# Designing a minibinder against a DUF1330 protein

The target was a DUF1330 domain-containing protein from Bradyrhizobium jicamae.

Target sequence: MPKGYFLSEVDVANTEAYEAYRTRVLPTVEKFGGRFLVRGGQPQAIEGGGFANRVIVIEFDSPEQVMAWYNCSEYQAIVPIRHANAITRAACLIGA

Starting minibinder: DQEELERELRFLSLSIQNQRRNYGNARRFYRFARAMYRQLRRSGDPEDRREAARWRRLMRLARRYRREARRSIRRLERRRREVLAELQ

The predicted pose of the binder on its target:
Amino acid sequence: MPKGYFLSEVDVANTEAYEAYRTRVLPTVEKFGGRFLVRGGQPQAIEGGGFANRVIVIEFDSPEQVMAWYNCSEYQAIVPIRHANAITRAACLIGA
Amino acid sequence: DQEELERELRFLSLSIQNQRRNYGNARRFYRFARAMYRQLRRSGDPEDRREAARWRRLMRLARRYRREARRSIRRLERRRREVLAELQ
């Protein structure tokens, strides 16, 4: 059964305001059995460019669990803080 | 089969909703970042000029992500129409 991964690229505009999101997101992830594999990551380009300043990778038991977490009411209540204070893009990945 | 199409339709509807919100967020962020960039770039202060460069990068990212969201919405809406036609 393949794992599911939430991959996010984040560039923070307002660091202090974004911290409110950072402190509240962890309990929502843990409630759905996820764990952070990368939380910031300090990306260093090997090939190409344009990588975000922060990369987030969260592992869940399945891709369905990624989507369940993302759409849950607890996470959706805090996501506006991220949207207001950072520019991001995100994807759900199927593990090997 | 019909069950798979109905599951895909629900996924498409959620994805379109998320991407429409993302498009709006990126558009508002772009406008804000552009205003910050324009204000700070006129300063002679080296700290303000460094901050202006940071806002220019954020502005460019927001423009790119807005464009990506718009293209994704178009693809998802097209696929949604196809799935609806299959379900009759």

All structures, and the effect of every change, were inferred from computer predictions rather than measured.

## R54Y/Y65W

The mutant R54Y/Y65W ranked far worse than the starting design, which remained the parent. On binder helix 2, Arg54 had hydrogen-bonded to the backbone of target Val12 and Ala13, and Tyr65 had rested against target Ile87, Thr88 and Arg89. The mutant could not be placed reliably on the target. Tyrosine may be unable to reproduce arginine's hydrogen bonds, or tryptophan may be too bulky.

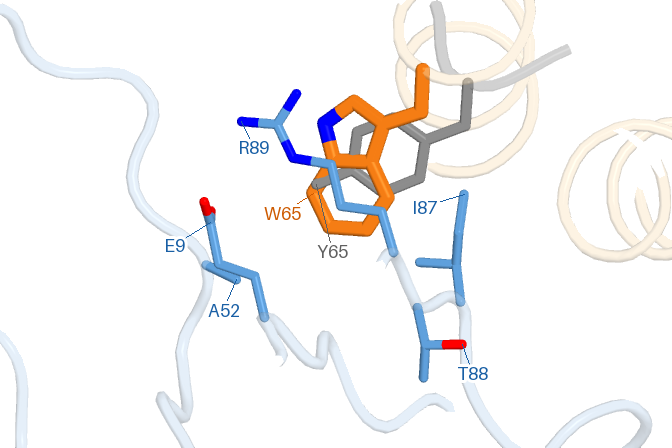
Y65W, with the old side chain in gray, the new one in orange, and target residues including Ile87, Thr88 and Arg89 in blue. Throughout, dashed lines are the polar contacts of just the one model drawn; the text follows the consensus of the predictions, so the two can differ.

## N25A

With N25A, computed binding went up sharply, and this mutant became the parent. Asn25, on binder helix 1, had both packed against target His83 and hydrogen-bonded to it; alanine kept only the packing. That bond may not have repaid the cost of stripping water from an amide, and alanine also favors a helix much more than asparagine does.

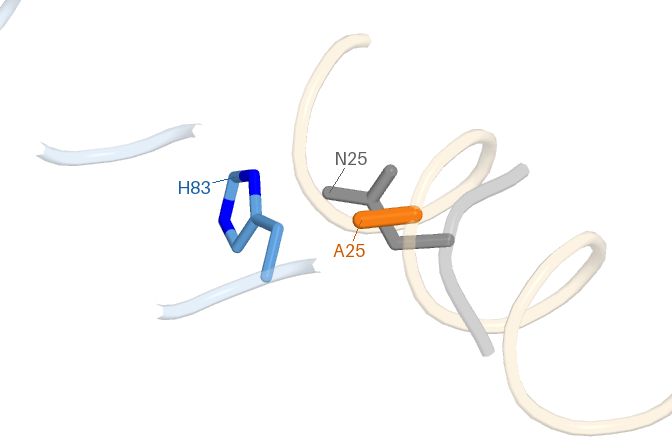
N25A beside target His83.

## L14S/L58Y

Predicted affinity was far lower for L14S/L58Y, and both changes were dropped. Binder Leu14, on helix 1, had only grazed target Asn71, whereas Leu58, on helix 2, had packed against target Asp11 and Ala13. No dependable complex emerged, so the cause is uncertain: serine may have weakened the helix, or the tyrosine hydroxyl may have fitted poorly.

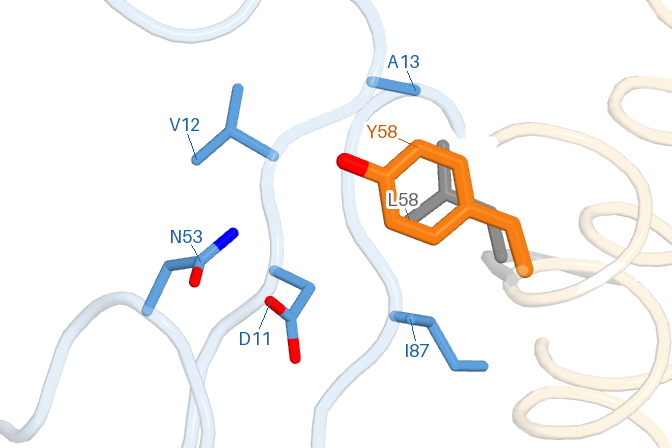
L58Y laid onto the parent's pose, near target Asp11, Val12, Ala13 and Ile87.

## F29I

F29I had a strongly negative predicted effect and was discarded. On binder helix 1, Phe29 had lain against target Ala13, Ala86 and Ile87, linking two stretches of the target chain. With isoleucine, the binder's position became uncertain. Hydrophobicity alone seemed insufficient here, probably because a shorter, branched side chain cannot cover the same surface as a flat ring.

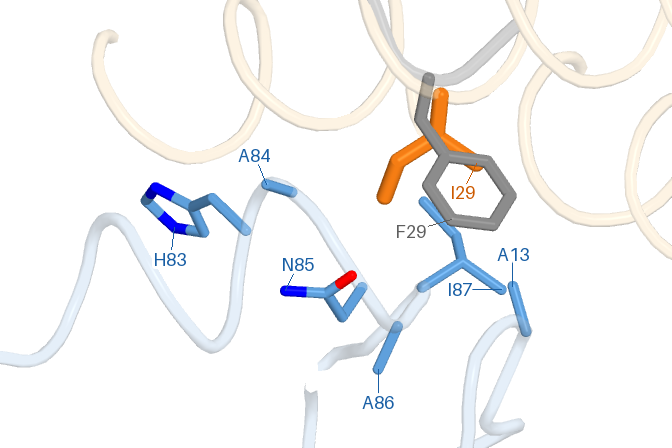
F29I superimposed on the parent's pose, with target Ala13 and His83 through Ile87.

## N18L/A62G

The pair N18L/A62G ranked worse, leaving the parent in place. Binder Asn18, on helix 1, had contacted target Tyr70 and hydrogen-bonded to Asn71. In a shifted pose, leucine lost that bond but added target Ala90, Ala91 and Cys92, while binder Phe11 gained target Pro63, Cys92 and Ile94. On helix 2, Gly62 retained little of alanine's contact with target Ile87. The lost interactions, or glycine's flexibility, may have outweighed the new packing.

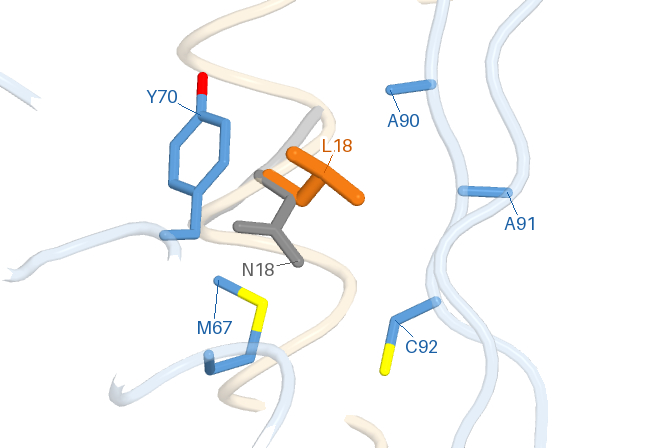
N18L near target Tyr70 and Ala90 through Cys92, with the parent laid onto the new pose.

## L61A/Y65F

Computed binding fell steeply with L61A/Y65F, which was set aside. Both changes trimmed binder helix 2, where Leu61 had contacted target Asp11 and Ile87, and Tyr65 had covered target Ile87 through Arg89. The mutant had no well-defined binding arrangement. Loss of leucine's bulk, of tyrosine's hydroxyl, or of both could have been responsible.

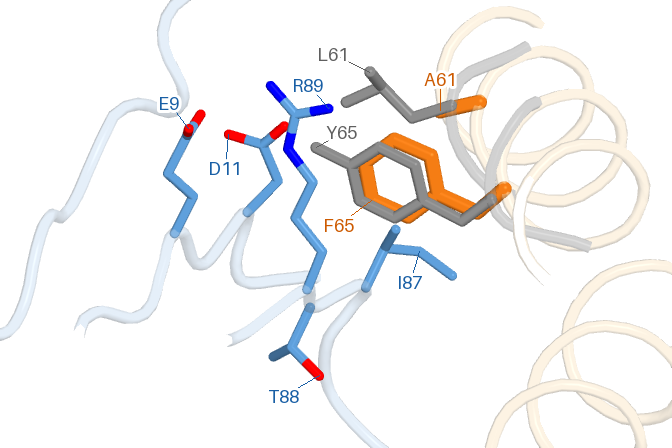
L61A/Y65F with target Glu9, Asp11 and Ile87 through Arg89.

## A25N/L58F

A25N/L58F gave lower predicted affinity and was not kept. Binder Asn25 regained its hydrogen bond to target His83, and Phe58 reached target Val12 and Ile87 as well as Asp11 and Ala13. Elsewhere, binder Leu14 gained target Met67, but Asn18 lost its bond to target Asn71 and Ala62 lost target Ile87. Since alanine alone had been much better at position 25, the reversion was the likelier cause.

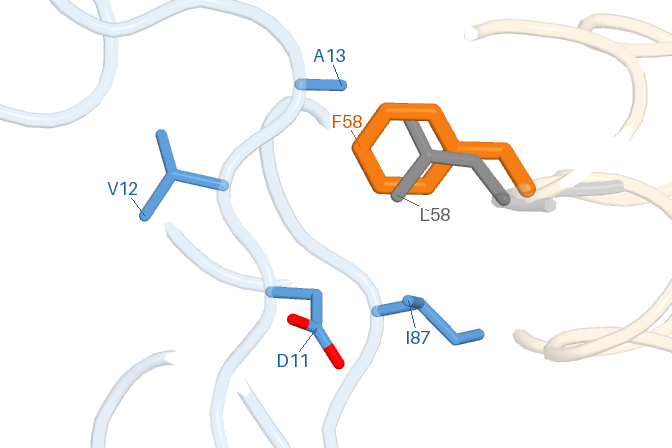
L58F among target Asp11, Val12, Ala13 and Ile87.

## L58F/L61K

For L58F/L61K the predicted effect was positive, and both changes joined Ala25 in the parent. Binder Phe58 again spread across target Asp11, Val12, Ala13 and Ile87. A helical turn away, Lys61 kept leucine's contact with target Ile87 and formed a salt bridge with target Asp11. Lysine plausibly suits this mixed surface because it has a hydrocarbon stem and a charged tip, although neither change was tested alone.

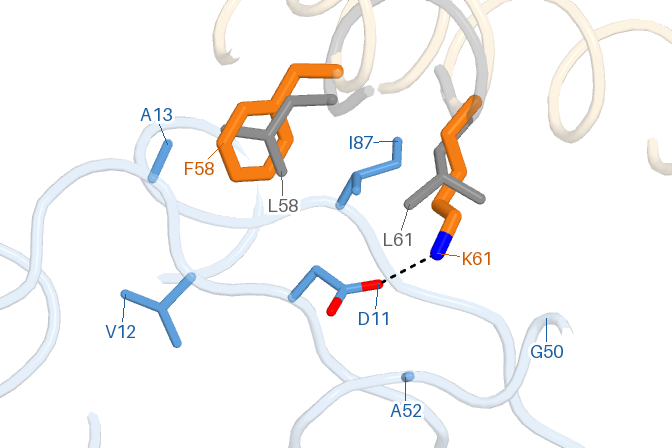
L58F/L61K with nearby target residues, including Asp11, Val12, Ala13 and Ile87.

## R20K/R67Q

R20K/R67Q left computed binding essentially unchanged, so the parent was retained. Neither binder position 20 on helix 1 nor position 67 on helix 2 made a lasting contact with the target, before or after, consistent with the neutral result.

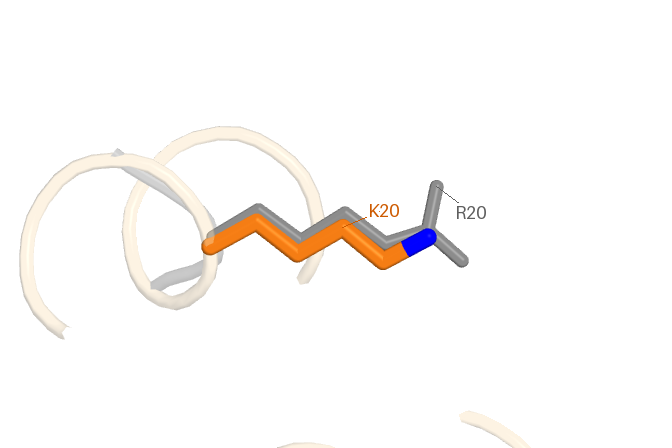
R20K, with no target residue close enough to draw.

## F11Y/A25Q

The mutant F11Y/A25Q ranked far worse and was rejected. On binder helix 1, Phe11 had packed against target Met67 and Cys92, but tyrosine merely brushed Met67. Its hydroxyl may have been unwelcome on this nonpolar patch. Binder Gln25 still contacted target His83, yet it restored an amide where alanine had outperformed asparagine, so either change could have contributed.

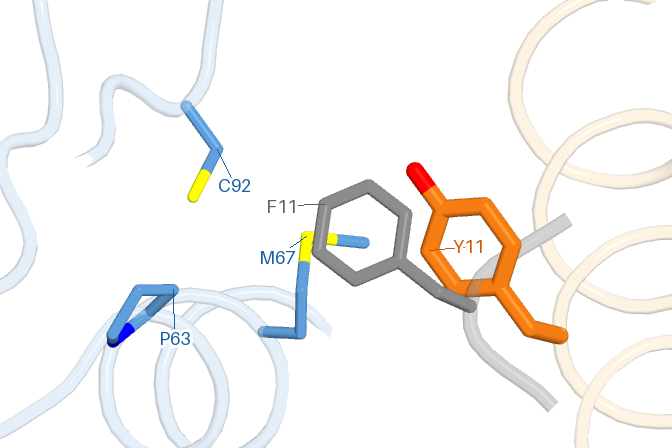
F11Y beside target Pro63, Met67 and Cys92.

## R7Q/L14S

Computed binding went down with R7Q/L14S, and the parent stood. On binder helix 1, Gln7 lost arginine's marginal contact with target Glu64, along with a positive charge near that acid. Binder Ser14 exchanged leucine's packing against target Met67 for a hydrogen bond to Asn71. Both mutants containing Ser14 fared poorly, which suggests a preference for leucine, though each carried another change.

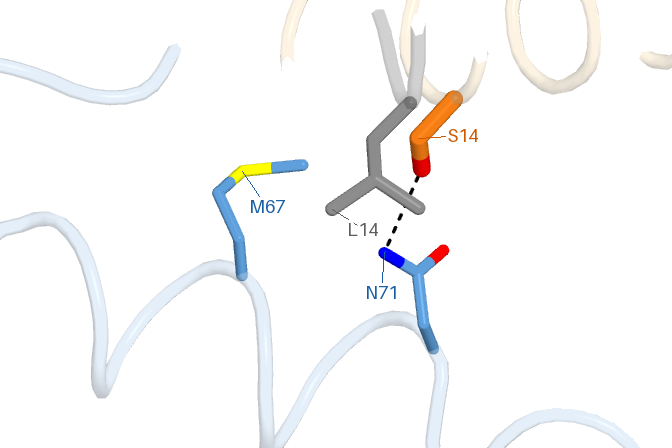
L14S with target Met67 and Asn71.

## A53R

A53R ranked about level with the parent and was not carried forward. Although it adjoins Arg54 on binder helix 2, position 53 did not consistently reach the target with either side chain, which probably explains why added size and charge mattered so little.

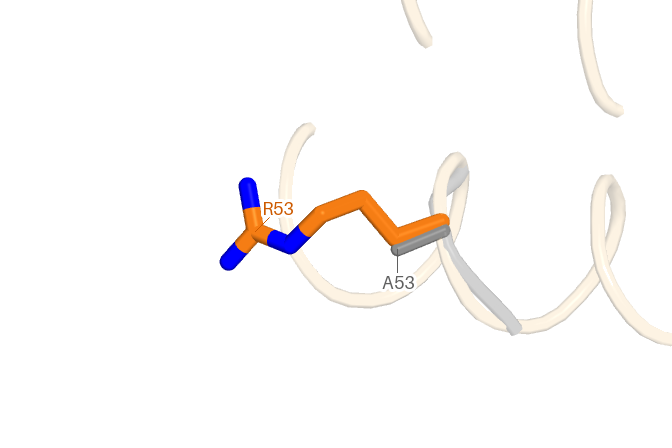
A53R, with no target residue within drawing distance.

## F58M

Predicted affinity was lower with F58M, so phenylalanine stayed. At this site on binder helix 2, methionine held on to target Ala13 but lost Asp11, Val12 and Ile87. This single change suggests that a broad, rigid ring fills the site better than a slender, flexible chain.

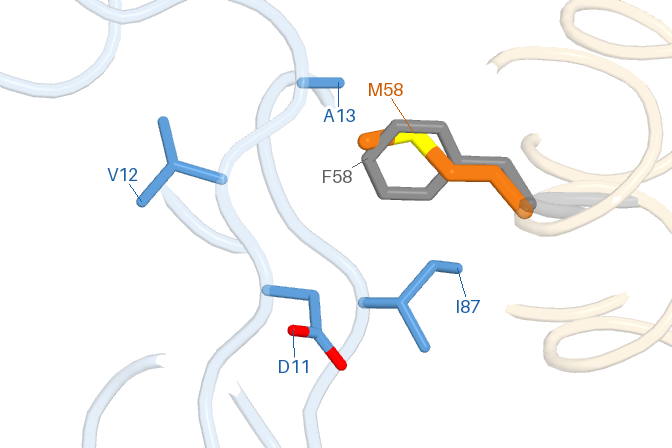
F58M against target Asp11, Val12, Ala13 and Ile87.

## L14I/N18D

The predicted effect of L14I/N18D was negative, and neither helix 1 change was adopted. The pose shifted: binder residue 14 left target Met67 and only skimmed Cys92 and Ile94, while binder residue 18 left target Tyr70 to contact Ala91 and hydrogen-bond to the Cys92 backbone. Binder Arg21 gained target Tyr70, and Asn22 gained target Arg89 and Ala90, but binder Phe11 and Ala62 lost target Met67 and Ile87, respectively. The new contacts apparently did not compensate for the lost nonpolar packing.

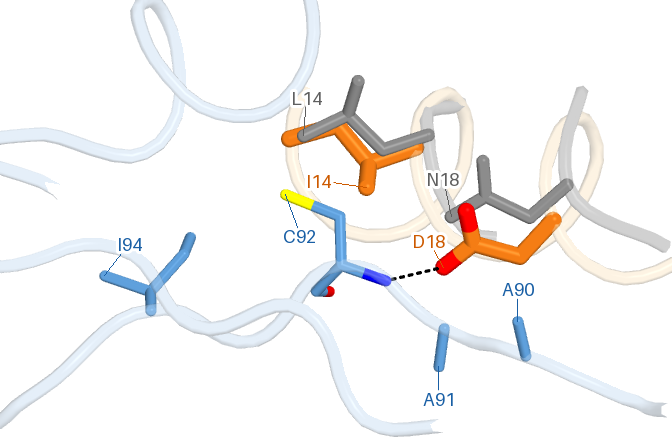
L14I/N18D near target Ala90 through Cys92 and Ile94, with the parent overlaid on the new pose.

## S15L/N22Y

Computed binding went up with S15L/N22Y, making it the new parent. Both changes enlarged small polar residues on binder helix 1 that had scarcely reached the target. Leu15 now packed against target Met67, while Tyr22 lay against target His83 and Thr88 and hydrogen-bonded to the Thr88 backbone. Binder Phe11 also gained target Pro63. Filling these gaps probably helped, but the share of each change is unknown.

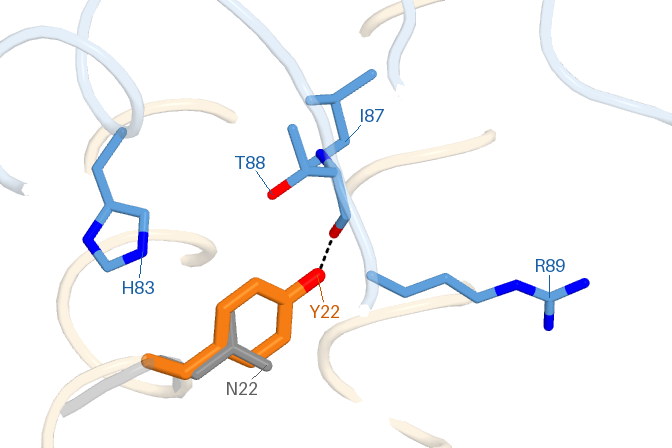
N22Y with target His83, Ile87, Thr88 and Arg89.

## L40A/E86A

L40A/E86A made no appreciable difference to predicted affinity, and the parent was kept. Binder Leu40 on helix 1 and Glu86 on helix 2 had no persistent target contacts, nor did the alanines replacing them.

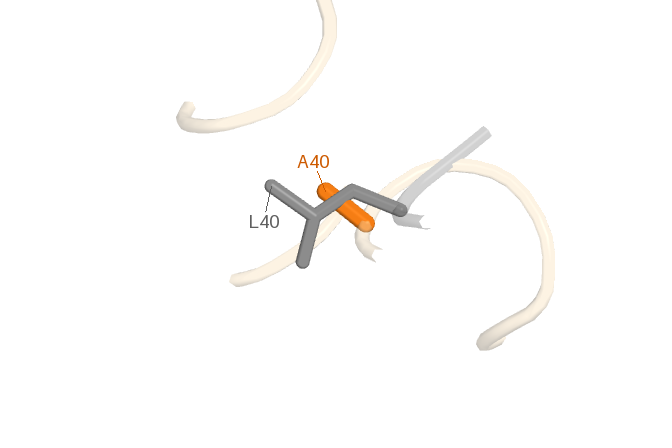
L40A, with no target residue near enough to show.

## S15L/N22Y/N25A/L58F/L61K

The best design overall combined S15L/N22Y/N25A/L58F/L61K. It ranked far better than the starting design, and its interface was predicted with confidence.

Final sequence: DQEELERELRFLSLLIQNQRRYYGAARRFYRFARAMYRQLRRSGDPEDRREAARWRRFMRKARRYRREARRSIRRLERRRREVLAELQ

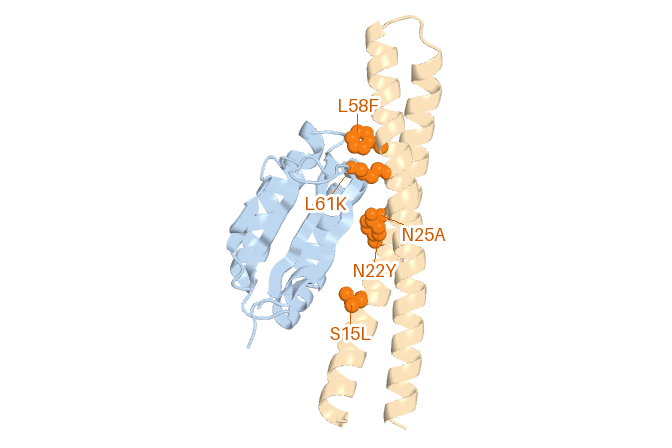
The final complex, with the target in pale blue, the binder in pale orange, and side chains that differ from the start as orange spheres.

## What the predictions favor against this target

On binder helix 1, the predictions favor nonpolar Phe11, Leu14 and Leu15 around target Met67, with Asn18 against target Tyr70. Target His83 is best served by a small alanine at binder position 25, accompanied by Tyr22, which also bonds to the target backbone. Phenylalanines at binder positions 29 and 58 span target Ala13 and Ile87, and each outperformed a nonaromatic replacement in a single change.

On helix 2, the favored design pairs Lys61 with target Asp11 and Glu68 with target Arg89. It also retains Arg54 at the target Ala13 backbone and Ala62 and Tyr65 against target Ile87, although these residues were never tested individually.

Changes away from the interface offered no predicted gain. The clearest things to avoid are asparagine at binder position 25 and loss of the rings at 29 and 58. With less certainty, because they came in pairs, the predictions also disfavor adding hydroxyls at 11, 14 or 58, trimming 61 or 62, replacing Arg54 or Tyr65, and changes at 18 that draw helix 1 toward target Ala91 and Cys92.